# Designing a nanobody against Arabidopsis BAG2

A methionine lies exposed on a helical face of BAG family molecular chaperone regulator 2 from Arabidopsis thaliana, in a hydrophobic patch bordered by acidic residues. This is the site for the nanobody followed here. All structures and changes in binding come from a model's predictions, and none is measured.

Target sequence: GPGSSSKAISDISFQVERLAGQLSAFDTVIGKGGKVEEKNLENLMEMLMNQLVKLDAISGDGDVKLKKKMQEERLHKYVEALDLLKIKNS

Starting binder: QVQLVESGGGLVQAGGTLKLSCAASGSTISSLHMAWYRQAPGKQRELVASISRSGNINYADSVKGRFTISKDNAENTLYLRMNSLKPEDTAVYYCKALEYSGGKANSYWGQGTQVTVSS

The two are predicted to dock like this:
């Protein structure tokens, strides 16, 4: 609920770190000339976008607001990076 | 540019049913990540339900088993069917779309539709 905004942002932050790891792994494979199945790239895109949707339900002041903005900016950068990887992989 | 227009809200007695609509234009809903949020006076906005581009659906615990989110690609419209309504469901309900375009995720919001559940 609303009183758990700090927990919600922490849960999202954990998921964003996990998704960043997956993106980095794909980046490494593709950057070395390998191929990643398109379904895996699309699944990662879906997970990134889902975190953006969850973030829009978070409101608060101070630390919560700052962390929300930080994770939102990170997610948008990961979406952009993944888009480029999908192009390289095709 | 994606535009979203909600409708279907109103006054209903507890235990009743409503079906909210979110008509989209400017993009096909099959390519959009979409969600319903609600906000009651004095409370924080709550994510009610979401449906991804691939059809993956999630619900808030407070509405599971009572609410159903769906897309109608032919009508380019997102729905929220609300059964067994409770006074606690009273809120303005908002439709949101997240469009993946130009390598970026862009957000668009409807203006909201009021749902009031009387005891």
């Amino acid at each position: 609920g609303p009183g758990s905004s700090s927990k919600a942002i922490s849960d999202i932050s954990f998921q964003v770190e996990r998704l960043a790891g997956q993106l980095s792994a794909f980046d490494t494979v593709i950057g070395k000339g390998g191929k990643v199945e398109e379904k895996n790239l699309e699944n990662l895109m879906e997970m990134l976008m889902n975190q953006l949707v969850k973030l829009d339900a978070i409101s608060g002041d101070g630390d919560v607001k700052l962390k929300k903005k930080m994770q939102e900016e990170r997610l948008h950068k990961y979406v952009e990076a993944l888009d480029l990887l999908k192009i390289k992989n095709s | 540019q994606v535009q979203l227009v909600e409708s279907g809200g109103g006054l209903v007695q507890a235990g009743g049913t409503l079906k909210l609509s979110c008509a989209a234009s400017g993009s096909t809903i099959s390519s959009l990540h979409m969600a319903w949020y609600r906000q009651a006076p004095g409370k924080q906005r709550e994510l009610v339900a979401s449906i991804s581009r691939s059809g993956n659906i999630n619900y808030a615990d407070s509405v599971k088993g009572r609410f159903t989110i769906s897309k109608d690609n032919a009508e380019n419209t997102l729905y929220l069917r609300m059964n067994s309504l409770k006074p606690e469901d009273t809120a303005v309900y908002y439709c949101k779309a997240l469009e993946y375009s130009g390598g970026k995720a862009n957000s668009y919001w409807g203006q909201g539709t009021q749902v009031t559940v009387s005891s």

Numbering runs sequentially along each chain, without an antibody scheme. The methionine is the target's Met49, initially covered by binder residues from all three variable loops: His33 in CDR1, Arg53 in CDR2, and Leu98 and Tyr100 in CDR3. The binder's framework rests against the target's Val53 and Asp56. Each step modifies the template, meaning the best design so far, and replacements carry forward only when they improve on it.

1. His33Asn, Gly55Asp and Tyr100Gln together are expected to hurt binding badly. In the template, His33 lies against the target's Met49 and Asn50, Tyr100 spans the hydrophobic patch, and Gly55 has no consistent partner. The variant cannot be placed reliably, and no single replacement can be blamed.

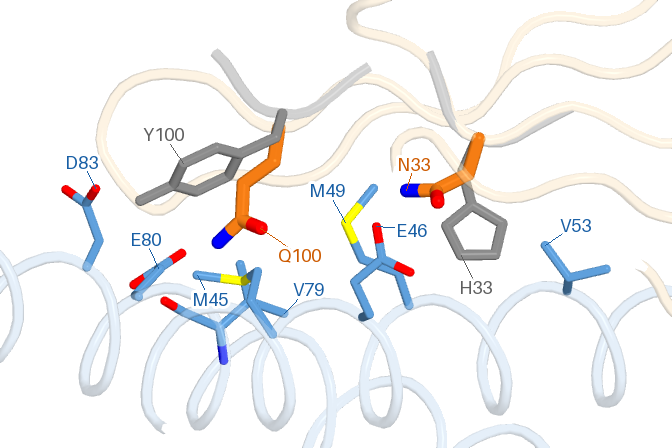
Tyr100Gln and His33Asn overlaid on the template's pose near target Met45, Met49 and Asp83, with old side chains gray, new ones orange and target residues blue. Throughout, dashed lines are the polar contacts of just the one model drawn; some don't hold up in repeat predictions, and the text doesn't count them.

2. Ser54Tyr, in CDR2, is expected to hurt severely. Serine hydrogen-bonds to the target's Glu46 through both backbone and side chain, whereas the tyrosine variant finds no dependable position. A rigid aromatic ring may be hard to accommodate here.

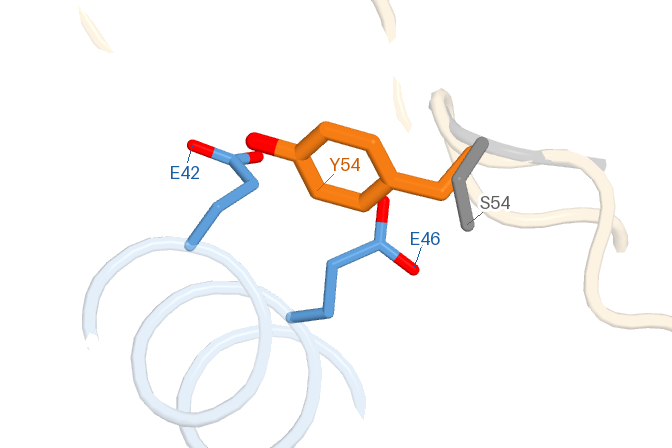
Ser54Tyr overlaid on the template's pose, beside target Glu42 and Glu46.

3. Combining Arg53Asn, Leu98Val and Ala105Arg is expected to hurt greatly. The template's Arg53 forms a salt bridge with target Glu42, Leu98 touches Met49 and Leu52, and Ala105 skims the same patch. Lost charge pairing or poorer packing could explain why the modelled complex becomes uncertain.

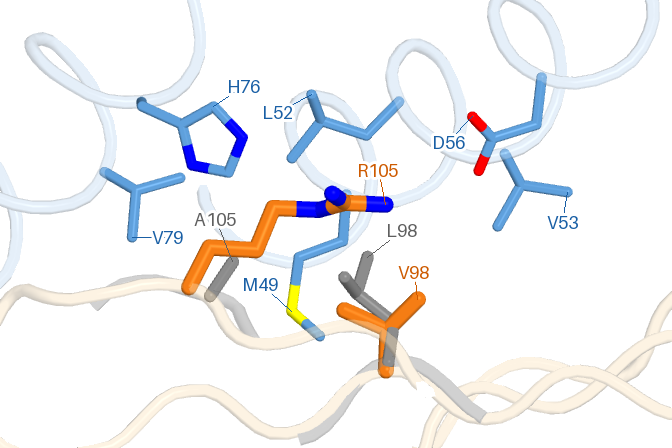
Ala105Arg and Leu98Val overlaid on the template's pose, near target Met49, Leu52 and Val79.

4. Tyr100Gln alone is expected to help, and this variant becomes the template. Glutamine keeps tyrosine's contacts with the target's Met45 and Met49 but gives up Val79 and Asp83. The binder's Gly103 backbone now hydrogen-bonds to Asp83, suggesting that the slimmer side chain lets CDR3 settle differently. The loss in step 1 therefore involves at least one of the other replacements.

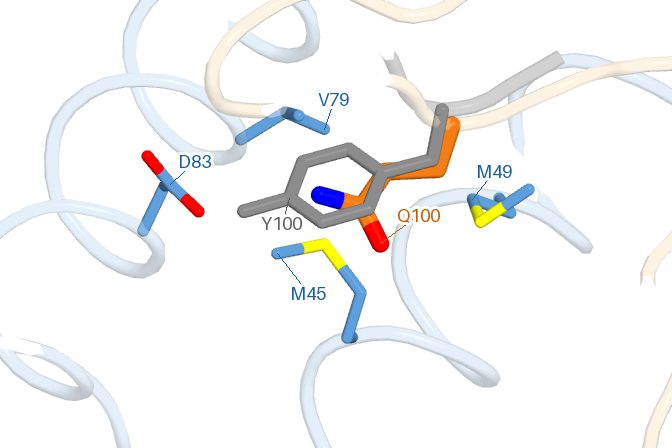
Tyr100Gln with target Met45, Met49, Val79 and Asp83.

5. With His33Lys, Leu98Phe and Gly102Asn, the expected harm is large. His33 and Leu98 both touch the target's Met49 in the template, so added charge or bulk may disturb that fit. The new contacts are too uncertain to read.

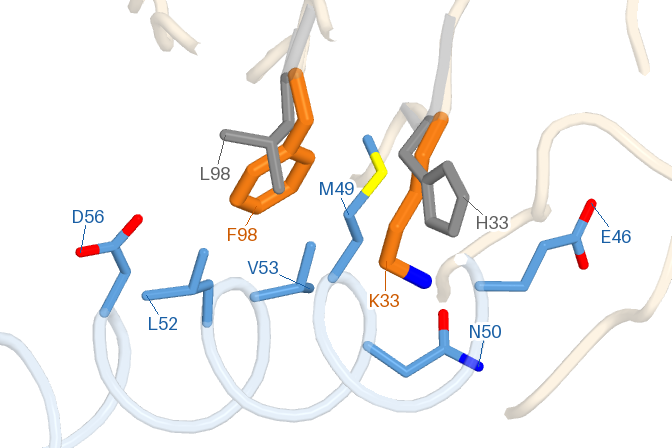
His33Lys and Leu98Phe superimposed on the template's pose, near target Met49, Asn50 and Leu52.

6. Ser52Arg, Gly102Asn and Gly103Asn are expected to hurt substantially. Ser52 hydrogen-bonds to the target's Glu46, and the glycines lie by its Asp83. Both acidic borders face altered residues at once, and no convincing complex emerges.

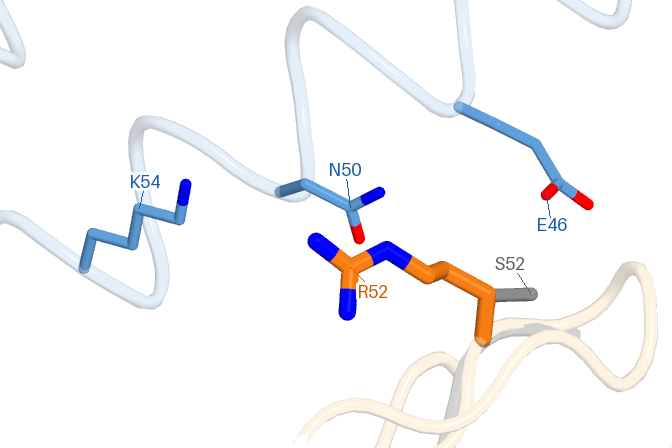
Ser52Arg superimposed on the template's pose, near target Glu46, Asn50 and Lys54.

7. His33Ser by itself is expected to hurt badly. Histidine rests on the target's Glu46 and Met49 and hydrogen-bonds to Asn50. With serine the binder's placement becomes doubtful, perhaps because so short a side chain leaves this central surface uncovered.

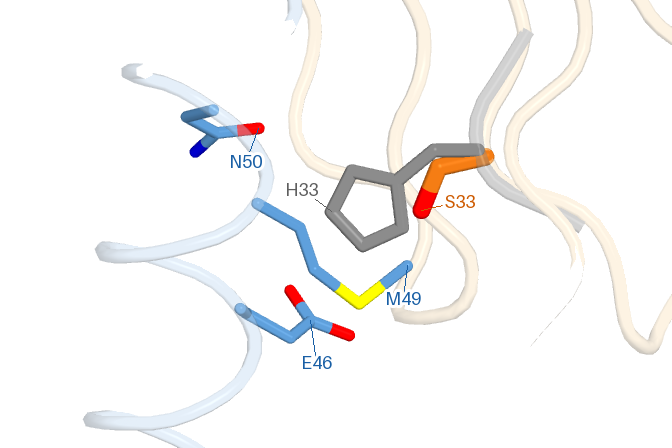
His33Ser overlaid on the template's pose, with target Glu46, Met49 and Asn50.

8. Gly103Asn is expected to hurt greatly. The template's backbone here hydrogen-bonds to target Asp83, while the variant has no trustworthy arrangement. Glycine permits backbone angles that most residues disfavor, and the loop may need that freedom.

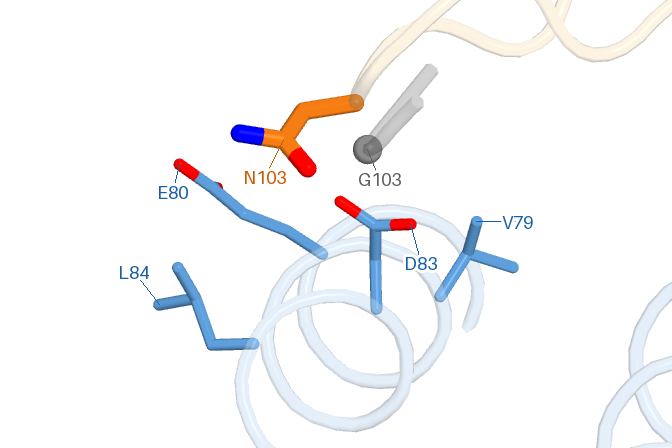
Gly103Asn overlaid on the template's pose, with target Val79, Glu80 and Asp83.

9. Together, Ser52Lys, Gln100Asp and Gly102Arg are expected to hurt severely. They remove the serine hydroxyl that meets target Glu46, put a charge where glutamine touches Met45 and Met49, and enlarge a glycine near Asp83. Any of these could underlie the unresolved placement.

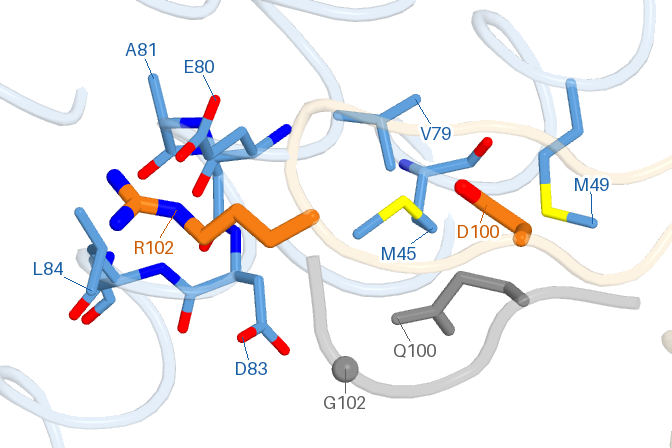
Gln100Asp and Gly102Arg superimposed on the template's pose, near target Met45, Met49 and Asp83.

10. Asn106Asp, in CDR3, is expected to help and joins the template. Neither asparagine nor aspartate touches the target consistently, so the contacts do not explain the gain.

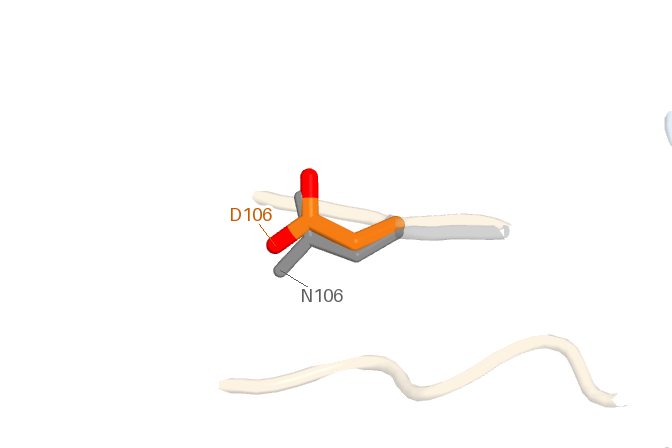
Asn106Asp, with no target residue near enough to draw.

11. Ser54Arg is expected to make little difference, so serine stays. Arginine trades serine's hydrogen bonds to target Glu46 for a salt bridge and packing, and also hydrogen-bonds to Asn43. The binder's His33 meanwhile loses its bond to the Glu46 backbone. The gains and losses may roughly cancel.

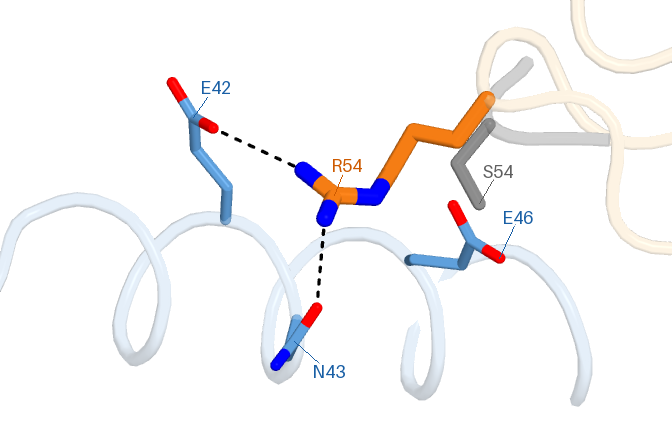
Ser54Arg with target Glu42, Asn43 and Glu46.

12. His33Gln, Asn56Glu and Ala105Ser are expected to do considerable harm. The ring covering target Met49 disappears, a negative charge arrives near Glu46, and a hydroxyl appears near Leu52 and Val79. Each is a plausible cost, but the predicted complex is too unreliable to distinguish them.

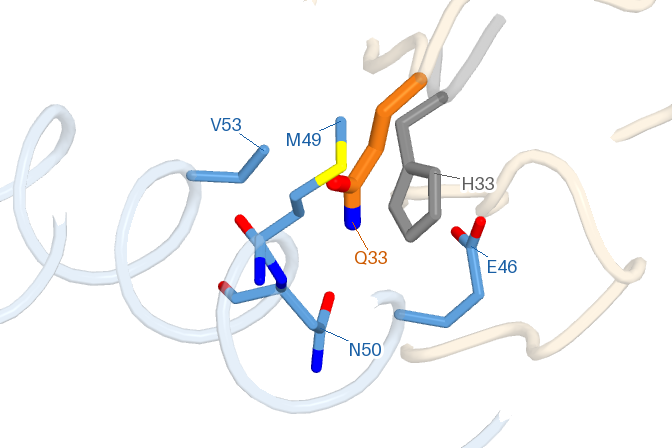
His33Gln with target Glu46, Met49, Asn50 and Val53.

13. Gly103Ile is expected to hurt badly. Glycine's backbone bond to target Asp83 is again at stake, and the binder finds no clear position. Since polar and hydrophobic replacements both fare poorly, having no side chain probably matters here.

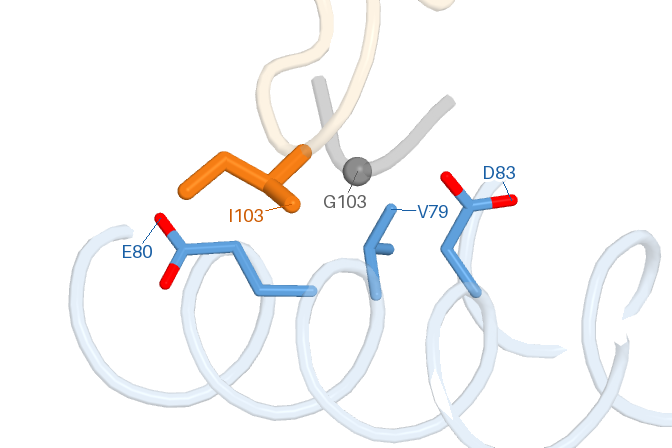
Gly103Ile with target Val79, Glu80 and Asp83.

14. For Gly102Thr, the expected harm is large. Glycine only brushes the target's Val79 and Asp83, and threonine makes no lasting contact. The binder's Gln100 gains a hydrogen bond to Asp83, while His33 loses its bond to the Glu46 backbone. These modest shifts do not readily explain the drop.

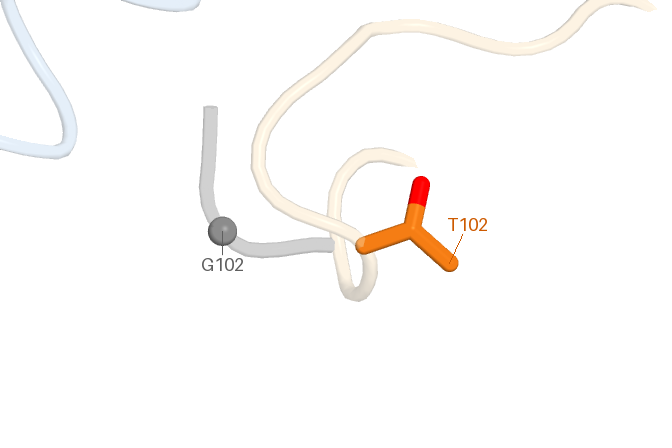
Gly102Thr, with the old binder overlaid on the new pose and no target residue in range.

15. Ser107Thr, in CDR3, is expected to hurt greatly. Serine merely grazes the target's Asp56, yet an added methyl group leaves the whole placement in doubt. The contacts offer no clear reason.

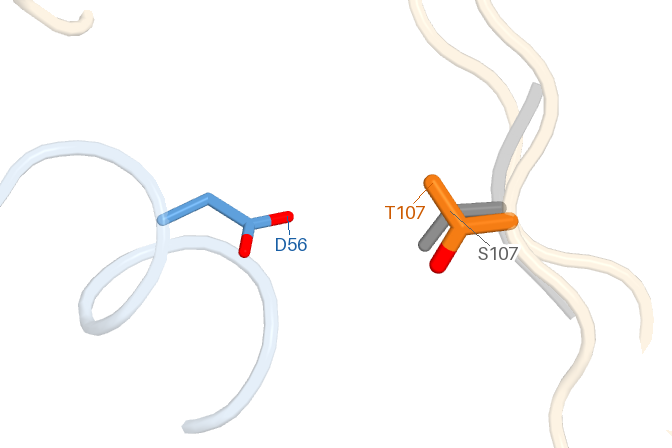
Ser107Thr beside target Asp56.

16. His33Phe, Ser101Ala and Ala105Leu are expected to help, and all three enter the template. Phenylalanine gives up histidine's hydrogen bonds and lies against the target's Met49, Asn50 and Val53. Leucine nestles among Met49, Leu52 and Val79, a patch that alanine scarcely reaches, while position 101 still has no regular partner. The binder's Arg53 also gains a salt bridge to Glu46. Fuller hydrophobic coverage is a likely explanation, although no replacement is tested alone.

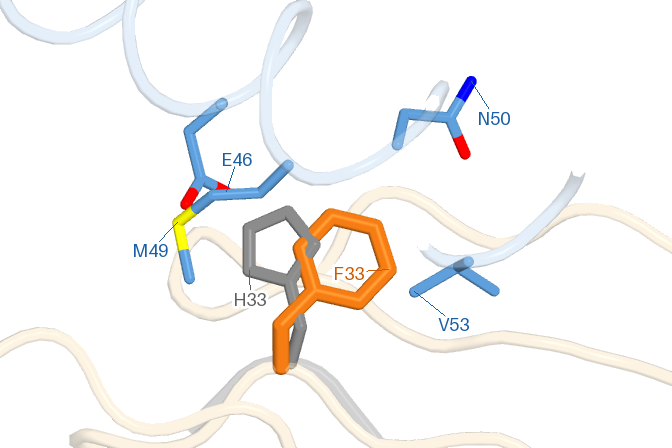
His33Phe with target Glu46, Met49, Asn50 and Val53.

17. Leu105Pro is expected to hurt, so leucine stays. Proline keeps leucine's target partners and adds His76, but the binder's Phe33 exchanges Asn50 and Val53 for Glu46, and Arg53 loses its backbone bond to Glu46. Proline's constrained backbone may shift the fit well beyond its own position.

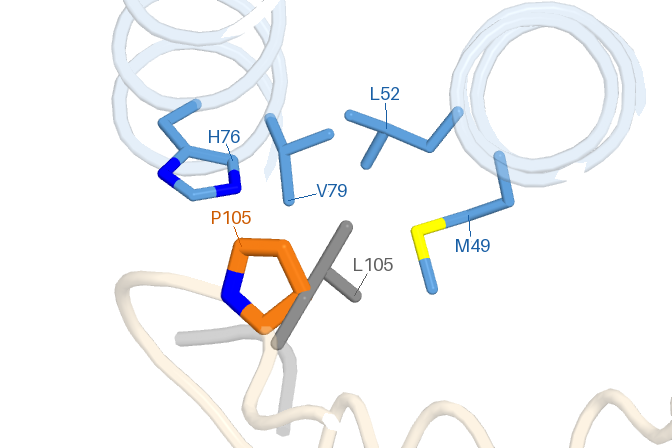
Leu105Pro with target Met49, Leu52, His76 and Val79.

18. Ser54Leu is expected neither to help nor to hurt, and the template stands. Leucine retains the backbone hydrogen bond to target Glu46 and substitutes packing for the side-chain bond. As with arginine, the hydroxyl appears dispensable, which points to tyrosine's shape as the problem in step 2.

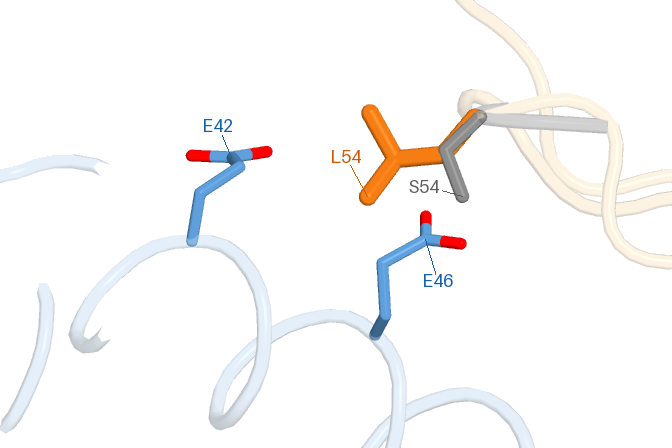
Ser54Leu with target Glu42 and Glu46.

19. Phe33Leu, Ser52Thr and Leu105Gln together are expected to hurt severely. They remove the ring over target Met49, add a branch beside the hydrogen bond to Glu46, and bring an amide to the hydrophobic patch. No credible complex results, and their separate effects are unknown.

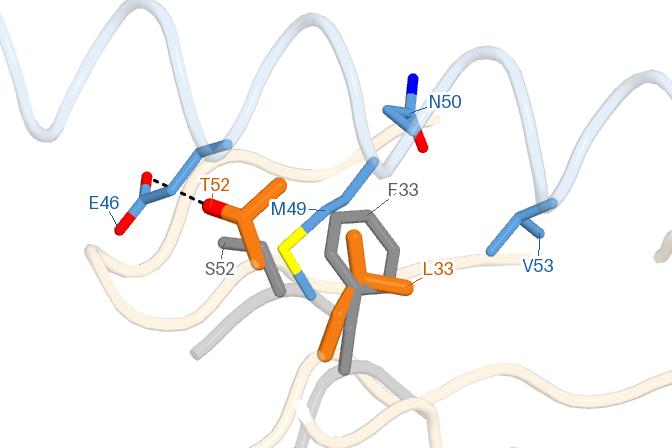
Phe33Leu and Ser52Thr with target Glu46, Met49, Asn50 and Val53.

The best design is the template from step 16, carrying His33Phe, Tyr100Gln, Ser101Ala, Ala105Leu and Asn106Asp. Together these are expected to help greatly relative to the start, and the interface is predicted with confidence.

Final binder: QVQLVESGGGLVQAGGTLKLSCAASGSTISSLFMAWYRQAPGKQRELVASISRSGNINYADSVKGRFTISKDNAENTLYLRMNSLKPEDTAVYYCKALEQAGGKLDSYWGQGTQVTVSS

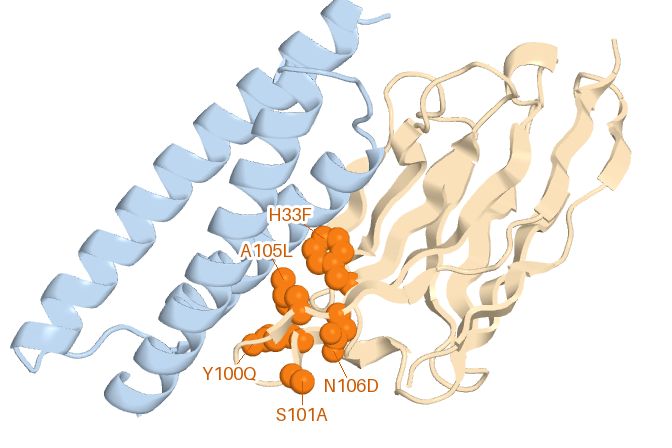
The final complex, with the target pale blue, the binder pale orange and side chains that differ from the start as orange spheres.

The predictions favor a binder that covers the target's Met49, Leu52, Val53 and Val79 with a ring at position 33 and leucines at 98 and 105. Polar groups meet the acidic border: binder residues 52 to 54 engage Glu46, Arg53 pairs with Glu42, Lys96 pairs with Asp56, and the Gly103 backbone reaches Asp83. The framework's Tyr37, Arg45, Leu47 and Trp109 hold the target's stretch from Val53 to Ala57, though no step tests them.

Glutamine is favored over tyrosine at binder position 100, and aspartate over asparagine at 106, while 54 accepts serine, arginine or leucine. The predictions argue against serine at 33, tyrosine at 54, proline at 105, threonine at 107, and replacing the glycines at 102 and 103.